# Reading a nanobody interface on TFB5, one mutation at a time

The target, the TFB5 subunit of the general transcription and DNA repair factor TFIIH, offers the binder a mostly apolar surface. It consists of the strand at the start of the chain, part of a neighbouring strand, and the loop that ends the chain. The binder is a nanobody. Nothing here is measured: the structures are model-generated, and every binding effect is a prediction scored from those modelled interfaces.

Target sequence: MVYVLKGVLVECDPPMKQLLLKLNETKALGETFVLSDLDDSHLFIDSRFVKALQDKIDETMDKIHFPLEASNLESFN

Starting nanobody: DVQLVESGGGLVQPGGSLRLSCAASGDISNIVLMGWYRQAPGKQRELVATINGRGTTNYADSVKGRFTISRDNAKNTVYLQMNSLRPEDTAVYYCNAHKGLSRTILLEYWGQGTLVTVSS

Predicted starting complex, target first:
């Protein structure tokens, strides 16, 4: 069975990624927003939470990057 | 179109071990993450373990130190080695894969599941 997950790829350093995962776990934005934990510098998040996340982490906003393509992800093949 | 086929489930006594396998076939290009989830009767499906394209693994706290996710060198197959099994590990175990299509679209694939029963 296949589902389409619509969201936004996020690139950030590992310390920032751990902060995002903590915000997700504690539902700091009201509910969970991480759709996939892809690698040590990438998450796929629910696009509805992008604005709220940026507002919550304004002092470190430059450390969160939204790549234009998914080509930085390493595949199994 | 990706197909995921689990195998290796069964009945085992507490303290025993099982190894689950998940074979991916079809258009497997751009799979960036594979993993295992489980669902016990009356509970929500929960993450057990993942492995990414670099081989980095993540585990749920409840299975750390007992379960190991791995993949073979030929790729397309992932394994879940389950040691020191407990009755609370009884569940249907599902293989999961994410395929990266774009910065805004992932495809999520699920297998049919394999039952693991841990009971005296």
């Amino acid at each position: 069975m296949v589902y389409v997950l619509k969201g936004v790829l996020v690139e950030c350093d590992p310390p920032m990624k751990q902060l995002l995962l903590k915000l997700n776990e504690t539902k700091a934005l009201g509910e969970t927003f991480v759709l996939s934990d892809l690698d040590d510098s990438h998450l796929f998040i629910d696009s509805r939470f992008v604005k709220a996340l940026q507002d919550k982490i304004d002092e470190t906003m430059d450390k969160i990057h939204f790549p234009l393509e998914a080509s930085n992800l390493e595949s199994f093949n | 179109d990706v197909q995921l086929v689990e195998s290796g489930g069964g009945l085992v006594q507490p303290g025993g071990s099982l190894r689950l396998s998940c074979a991916a076939s079809g258009d497997i290009s751009n799979i960036v993450l594979m993993g295992w989830y489980r669902q016990a009767p009356g509970k929500q499906r929960e993450l057990v373990a993942t492995i990414n394209g670099r081989g980095t693994t993540n585990y749920a706290d409840s299975v750390k130190g007992r379960f190991t996710i791995s993949r073979d060198n030929a790729k397309n197959t992932v394994y879940l080695q389950m040691n020191s099994l407990r009755p609370e590990d009884t569940a249907v175990y599902y293989c999961n894969a994410h395929k990266g299509l774009s910065r805004t679209i992932l495809l999520e694939y699920w297998g049919q599941g394999t039952l693991v029963t841990v009971s005296s």

Residues are numbered sequentially along each chain as shown. In the starting model, the nanobody's CDR3 lies along the target's first strand. Binder R103, T104, L106, E108 and W110 form backbone-to-backbone hydrogen bonds with target L9, G7, L5, Y3 and M1. CDR1 covers target L73 to N77, and CDR2 adds a salt bridge from binder R54 to target E74. This is the first reference, and each design below is compared with the best so far.

Design 1 joins a CDR1 mutation to a CDR3 mutation, N30→K/L107→V. Versus the reference, this variant is probably the weaker binder, so the reference stays. Binder N30 only grazes target S75, while L107 packs against target V2 and V4. The model finds no reliable placement for the variant. Valine offers less apolar surface than leucine, a possible factor, but the pair cannot be separated.

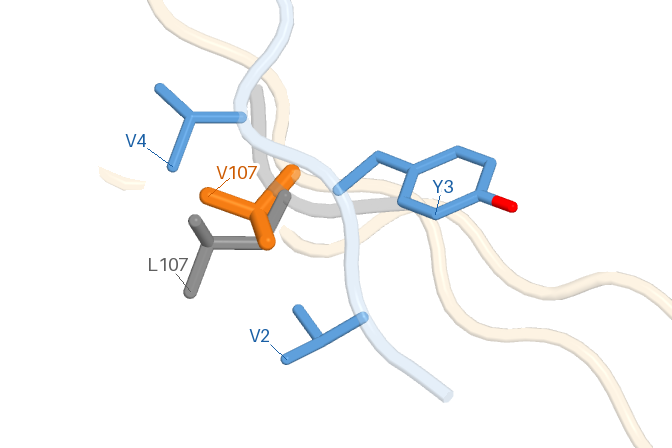
L107→V laid onto the earlier design's pose near target V2, Y3 and V4, with the old side chain gray, the new one orange and the target's residues blue. Throughout, dashed lines are the polar contacts of just the one model drawn; some don't hold up in repeat predictions, and the text doesn't count them.

Design 2 changes one CDR3 residue, G100→L. The mutation seems to hurt in the predictions, and the reference is kept. Binder G100 has no lasting contact with the target, so no existing interaction is given up. The variant's modelled pose is not trustworthy, and the contacts therefore leave the result unexplained.

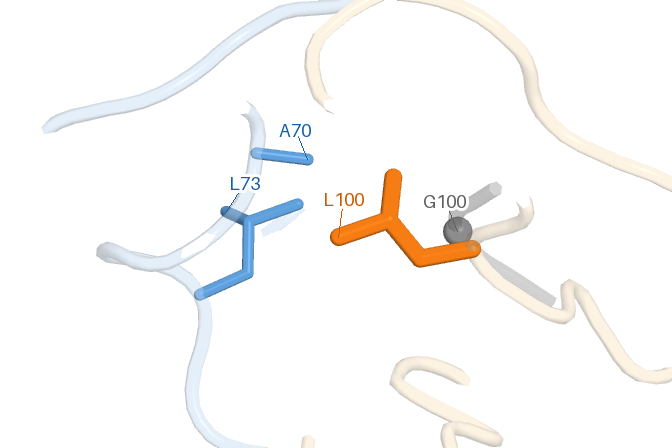
G100→L laid onto the earlier design's pose near target A70 and L73.

Design 3 combines a CDR2 mutation with one late in CDR3, G53→K/Y109→H. In silico, the variant's affinity declines relative to the reference, which is retained. Binder G53 sits lightly against target E74, S75 and F76, and Y109 packs on target V2. No dependable pose emerges. Histidine is more polar than tyrosine and may suit V2 less well, but lysine's share of the loss is unknown.

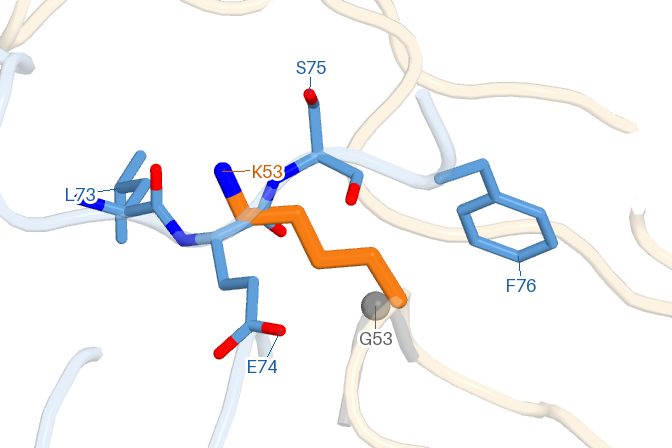
G53→K laid onto the earlier design's pose near target L73, E74, S75 and F76.

Design 4 makes two CDR3 mutations, S102→E/I105→W. Introduced into the reference, they produce a predicted loss in binding, and the reference does not change. Binder S102 lies near target A70, and I105 lightly meets target V4, L5 and F44. The modelled interface becomes uncertain. A charge beside apolar A70 and a much larger ring at 105 are both plausible problems, and this design cannot tell them apart.

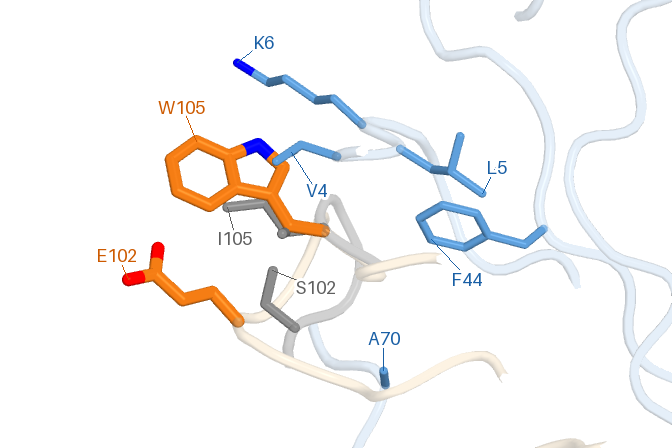
I105→W and S102→E near target V4, L5, K6, F44 and A70.

Design 5 pairs CDR2 and CDR3 mutations, G53→A/L101→K. Versus the reference, this variant is probably the stronger binder, and it becomes the new reference. Binder G53 merely skims target E74, S75 and F76, whereas A53 packs on all three. Position 101 has no steady target contact before or after. Alanine's small apolar methyl may therefore contribute, though lysine's effect is not isolated.

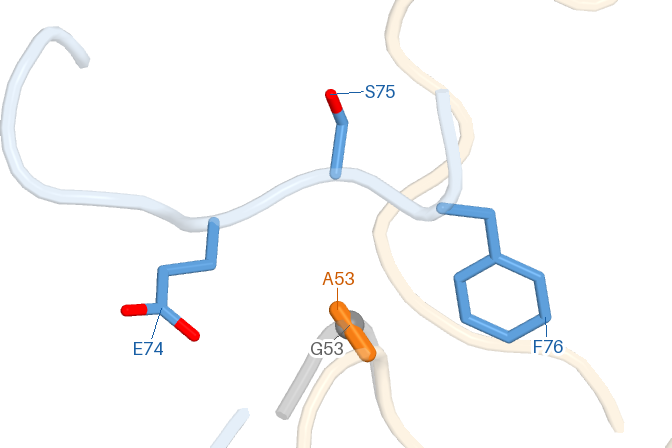
G53→A near target E74, S75 and F76.

Design 6 makes two CDR1 mutations, I28→L/V32→M. Together they seem to do nothing to predicted binding, and the reference remains. L28 keeps its backbone hydrogen bond to target N77 but loses the side-chain packing there. V32 packs on target S75, while the longer M32 also reaches target L38 and L73. One plausible reading is that the gain and the loss roughly cancel.

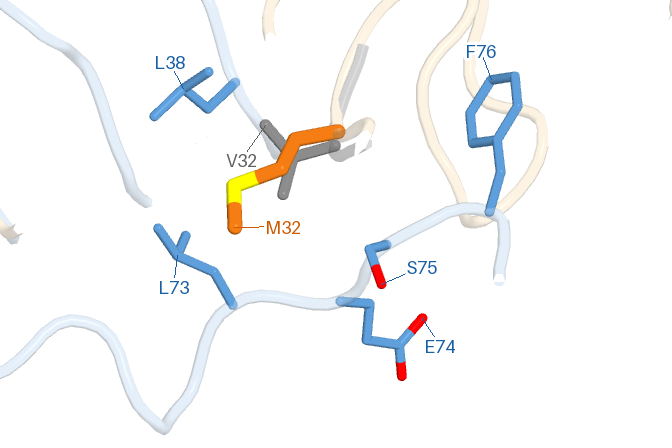
V32→M near target L38, L73, E74, S75 and F76.

Design 7 also makes two CDR1 mutations, I28→L/N30→G. In silico, the variant's affinity is on par with the reference, which is not replaced. L28 now only brushes target N77, without the hydrogen bond or the packing that I28 has. Position 30 stays at the margin of target S75 with either residue. The N77 contact may thus count for little, unless the two mutations offset each other.

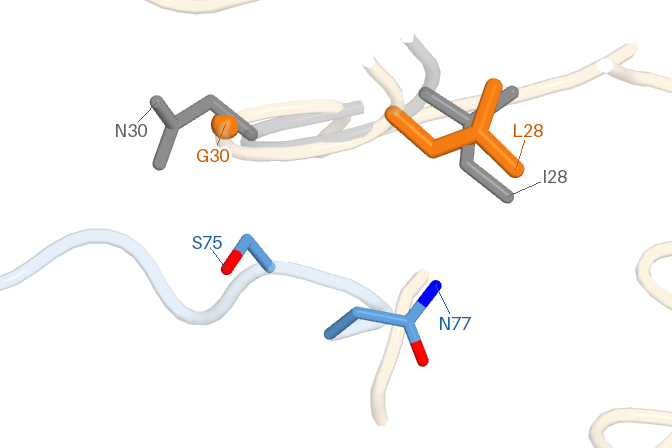
I28→L and N30→G near target S75 and N77.

Design 8 replaces one CDR3 residue, R103→Y. Introduced into the reference, the mutation produces a predicted loss in binding and is not carried forward. Y103 keeps the backbone pairing with target L9 and still packs on target L68 and E69, adding P67. What disappears is arginine's positive charge near acidic E69, which may be the reason, although no salt bridge is modelled there.

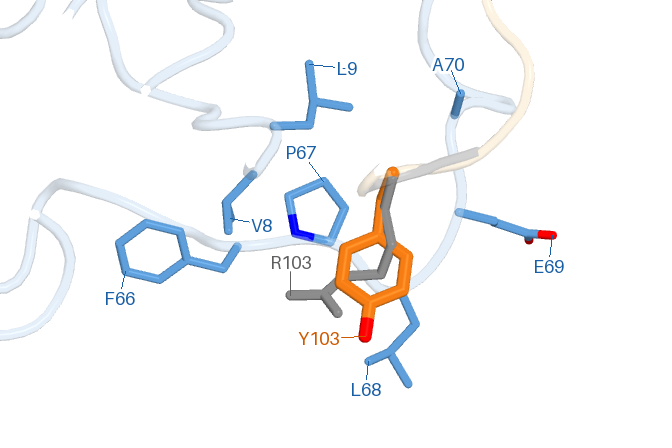
R103→Y near target V8, L9, F66, P67, L68, E69 and A70.

Design 9 returns to G100→L, now in the reference that carries A53 and K101. Versus that reference, the variant is probably the stronger binder, and it becomes the new reference. G100 lacks a steady target contact, while L100 packs on target F44. Binder H98 loses packing on target L5, and R103 loses packing on E69. An apolar side chain against phenylalanine is a sensible source of the gain. Why the same mutation fares differently in design 2 is not clear from the contacts.

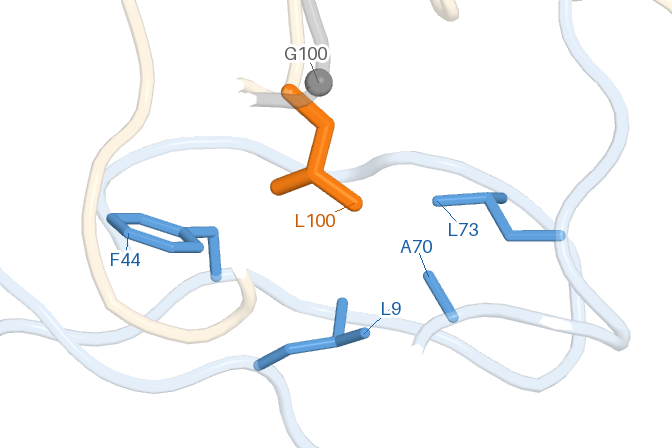
G100→L near target L9, F44, A70 and L73.

Design 10 makes two CDR3 mutations, I105→Y/E108→V. The combination seems to hurt predicted binding, so the reference holds. Y105 packs on target V4, as I105 does, and adds K6. V108 keeps both the backbone pairing with target Y3 and the packing on L5. Elsewhere, binder N52 loses its side-chain hydrogen bond to the backbone of target L38, and H98 loses packing on S36. Those losses may matter, but neither mutation can be singled out.

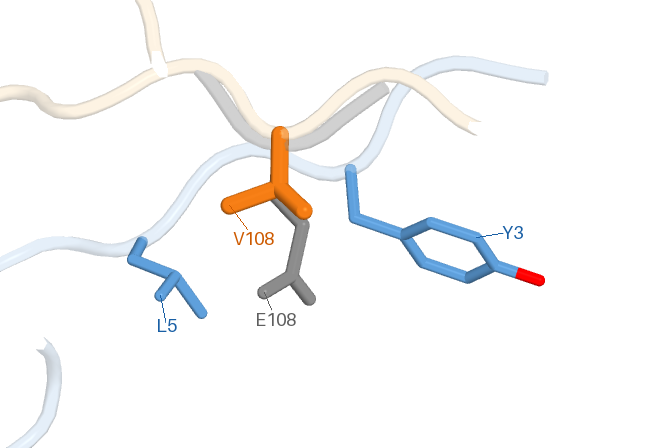
E108→V near target Y3 and L5.

Design 11 links CDR1 and CDR3 mutations, M34→F/L107→S. In silico, the variant's affinity falls below that of the reference, which is kept. F34 packs on target F76 just as M34 does. L107 packs on target V4, but S107 only grazes V2 and Y3, and binder V32 also loses contact with L73. A small polar serine is a poor match for apolar V4, the likelier explanation, though M34→F is not cleared.

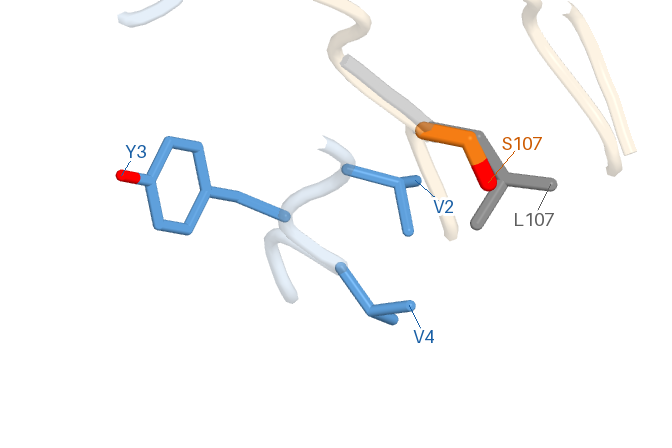
L107→S near target V2, Y3 and V4.

Design 12 makes a single CDR1 mutation, I28→F. Introduced into the reference, it produces no net change in predicted binding, and the reference stands. I28 packs on target N77. F28 packs on target F76 instead and makes a backbone hydrogen bond to N77. The aromatic ring finds an aromatic neighbour, but this exchange of contacts seems to bring no net benefit.

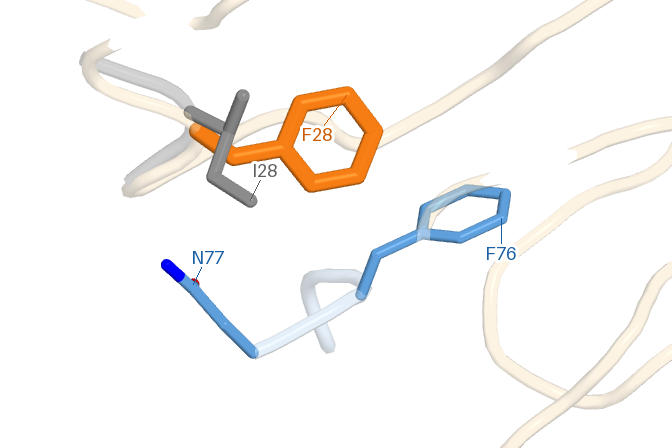
I28→F near target F76 and N77.

Design 13 makes three CDR1 mutations, I28→L/V32→M/L33→V. Versus the reference, the triple variant is probably the stronger binder, and it becomes the new reference. M32 keeps the contacts of V32 with target L73 and S75 and adds L38 and E74. V33 stays a light contact, and L28 hydrogen-bonds to N77 through its backbone. Binder L100 also gains target L9, L38 and L73, while N52 loses its bond to L38. Greater apolar contact is a reasonable explanation, but the three mutations share the credit.

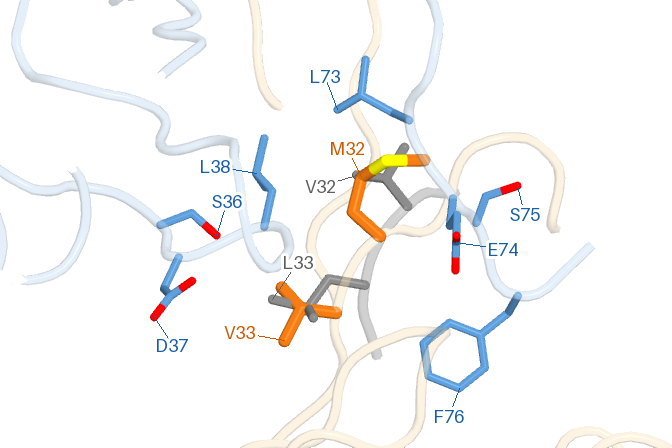
V32→M and L33→V near target S36, D37, L38, L73, E74, S75 and F76.

Design 14 alters one CDR3 residue, I105→G. The mutation seems to hurt predicted binding, and the reference is unchanged. I105 lightly touches target V4, L5 and F44, and G105 loses the touch on V4. Binder L100 no longer packs on L38, even though R54 gains a salt bridge with target D40 and L107 gains packing on V2. Removing an apolar side chain beside these residues probably costs more than the new contacts return.

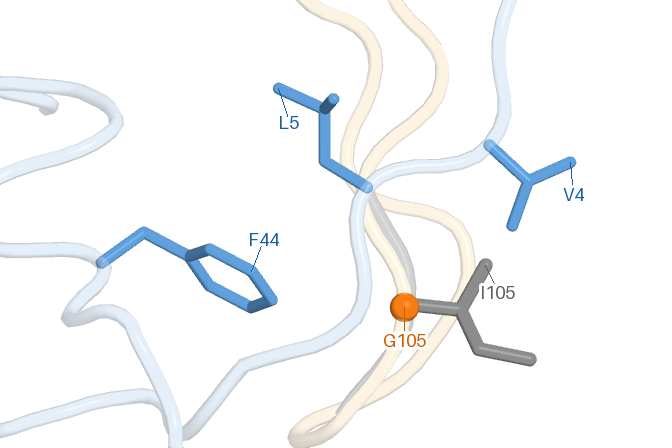
I105→G near target V4, L5 and F44.

Design 15 joins CDR1 and CDR3 mutations, I31→Y/E108→W. In silico, the variant's affinity drops far below that of the reference, which is retained. I31 pairs by backbone with target F76 and packs on it, but Y31 has no steady target contact. W108 keeps the pairing with Y3 and the packing on L5. Tyrosine's extra bulk may disturb the CDR1 contact, yet tryptophan could also contribute to this large predicted loss.

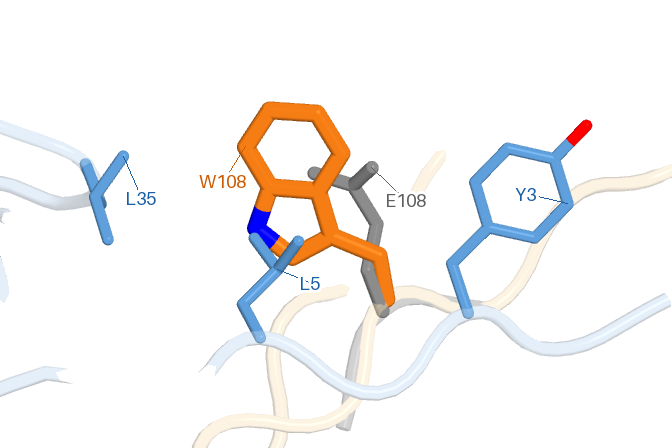
E108→W near target Y3, L5 and L35.

Design 16 spreads three mutations over the CDRs, L28→I/R54→L/L106→V. Introduced into the reference, they produce no net change in predicted binding, and none is adopted. The variant loses the contact of residue 28 with target N77, the salt bridge from R54 to E74, and the contacts of I31 with F76. V106 keeps its pairing and packing with L5 and its packing on F44. Binder N52 gains packing on D39 and a hydrogen bond to D40, which may compensate in part.

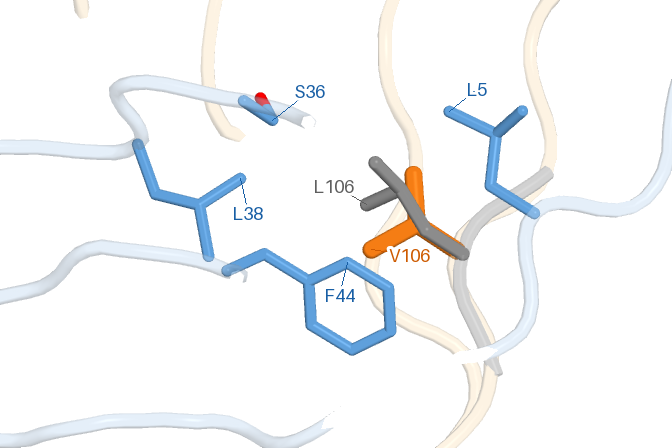
L106→V near target L5, S36, L38 and F44.

Design 17 makes two CDR3 mutations, L100→I/E108→Y. Versus the reference, this variant is probably the weaker binder, and the reference persists. L100 packs on target L9, L38, F44, A70 and L73, whereas I100 retains only L38 and F44. Y108 keeps its earlier contacts and adds a side-chain hydrogen bond to the backbone of L35. The reduced apolar contact at 100 may outweigh that gain, but the two effects are not separated.

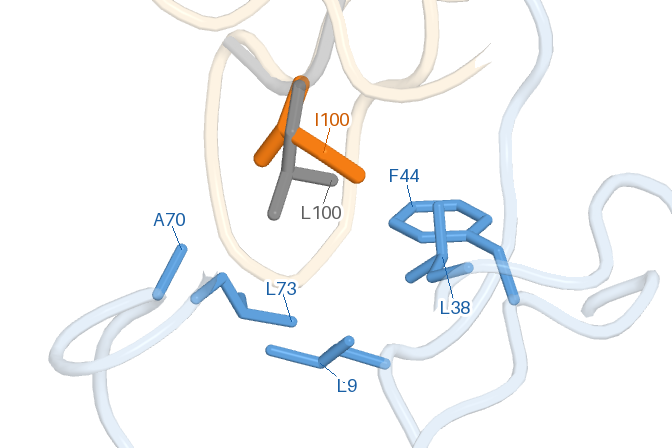
L100→I near target L9, L38, F44, A70 and L73.

Design 18 tests one CDR3 residue, S102→T. The mutation seems to do nothing to predicted binding, so the reference stays. Either residue only skims target F44. Threonine keeps the hydroxyl and adds one methyl, a small change at a spot with little contact to alter.

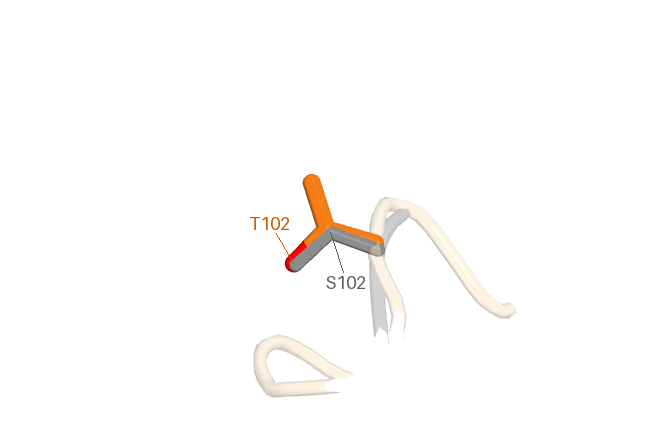
S102→T, with no target residue close enough to be drawn.

Design 19 tests one residue near the end of CDR3, Y109→W. In silico, the variant's affinity is level with the reference, which is kept. Both aromatic side chains pack on target V2. Binder R54 gains a salt bridge with D40, but W110 loses its backbone pairing with M1, M32 loses E74, and binder D61 comes near the like-charged E25. Keeping an aromatic ring against V2 fits the unchanged result, with the other shifts perhaps balancing out.

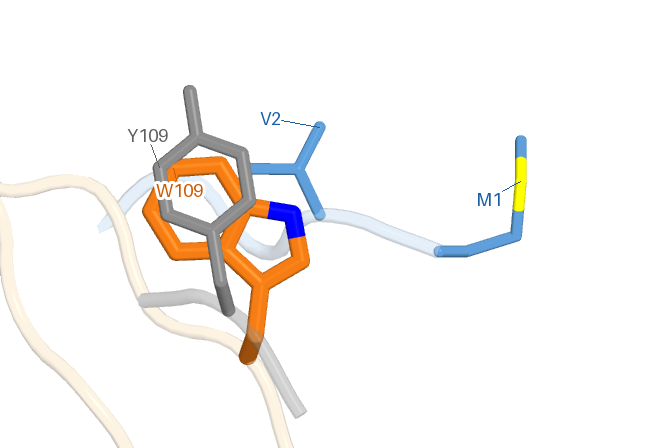
Y109→W near target M1 and V2.

The overall best is the triple variant of design 13. It differs from the start by I28→L, V32→M, L33→V, G53→A, G100→L and L101→K, and its predicted binding is far stronger than that of the starting nanobody.

Final nanobody: DVQLVESGGGLVQPGGSLRLSCAASGDLSNIMVMGWYRQAPGKQRELVATINARGTTNYADSVKGRFTISRDNAKNTVYLQMNSLRPEDTAVYYCNAHKLKSRTILLEYWGQGTLVTVSS

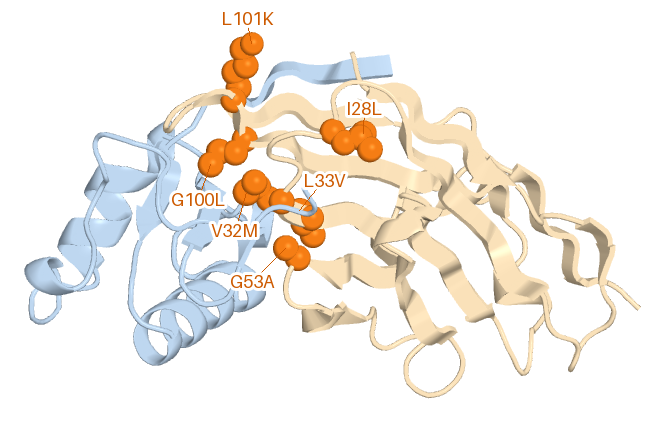
The whole final complex, with the target pale blue, the binder pale orange, and the side chains that differ from the start shown as orange spheres.

What does this target want from a binder? The predictions favor a CDR3 that lies along the first strand and holds its backbone pairing, with apolar side chains facing the target. Leucine suits binder position 100 once A53 and K101 are present, and isoleucine there belongs to a weaker pair. Position 105 favors isoleucine: glycine alone is predicted to hurt, and tryptophan and tyrosine appear only in weaker pairs. Position 107 favors leucine, since valine and serine both occur in weaker pairs. At 106, valine sits in a triple that matches the reference.

Arginine is favored at 103, where tyrosine alone is predicted to weaken binding. Glutamate is the safer choice at 108: valine, tryptophan and tyrosine all appear in weaker pairs, although the contacts do not show why. Position 109 accepts tyrosine or tryptophan, while histidine is doubtful.

In CDR1, methionine at 32 reaches more of the target, but its benefit shows only alongside V33 and L100. Position 28 tolerates several apolar residues. Isoleucine is the cautious choice at 31, although design 16 loses its contacts without a predicted cost. In CDR2, a small alanine at 53 is favored over lysine, with both seen only in pairs. The salt bridge from R54 looks useful but perhaps replaceable.

The main things to avoid are polar or shrunken side chains against the target's apolar strand, and bulky replacements in places that are already well packed.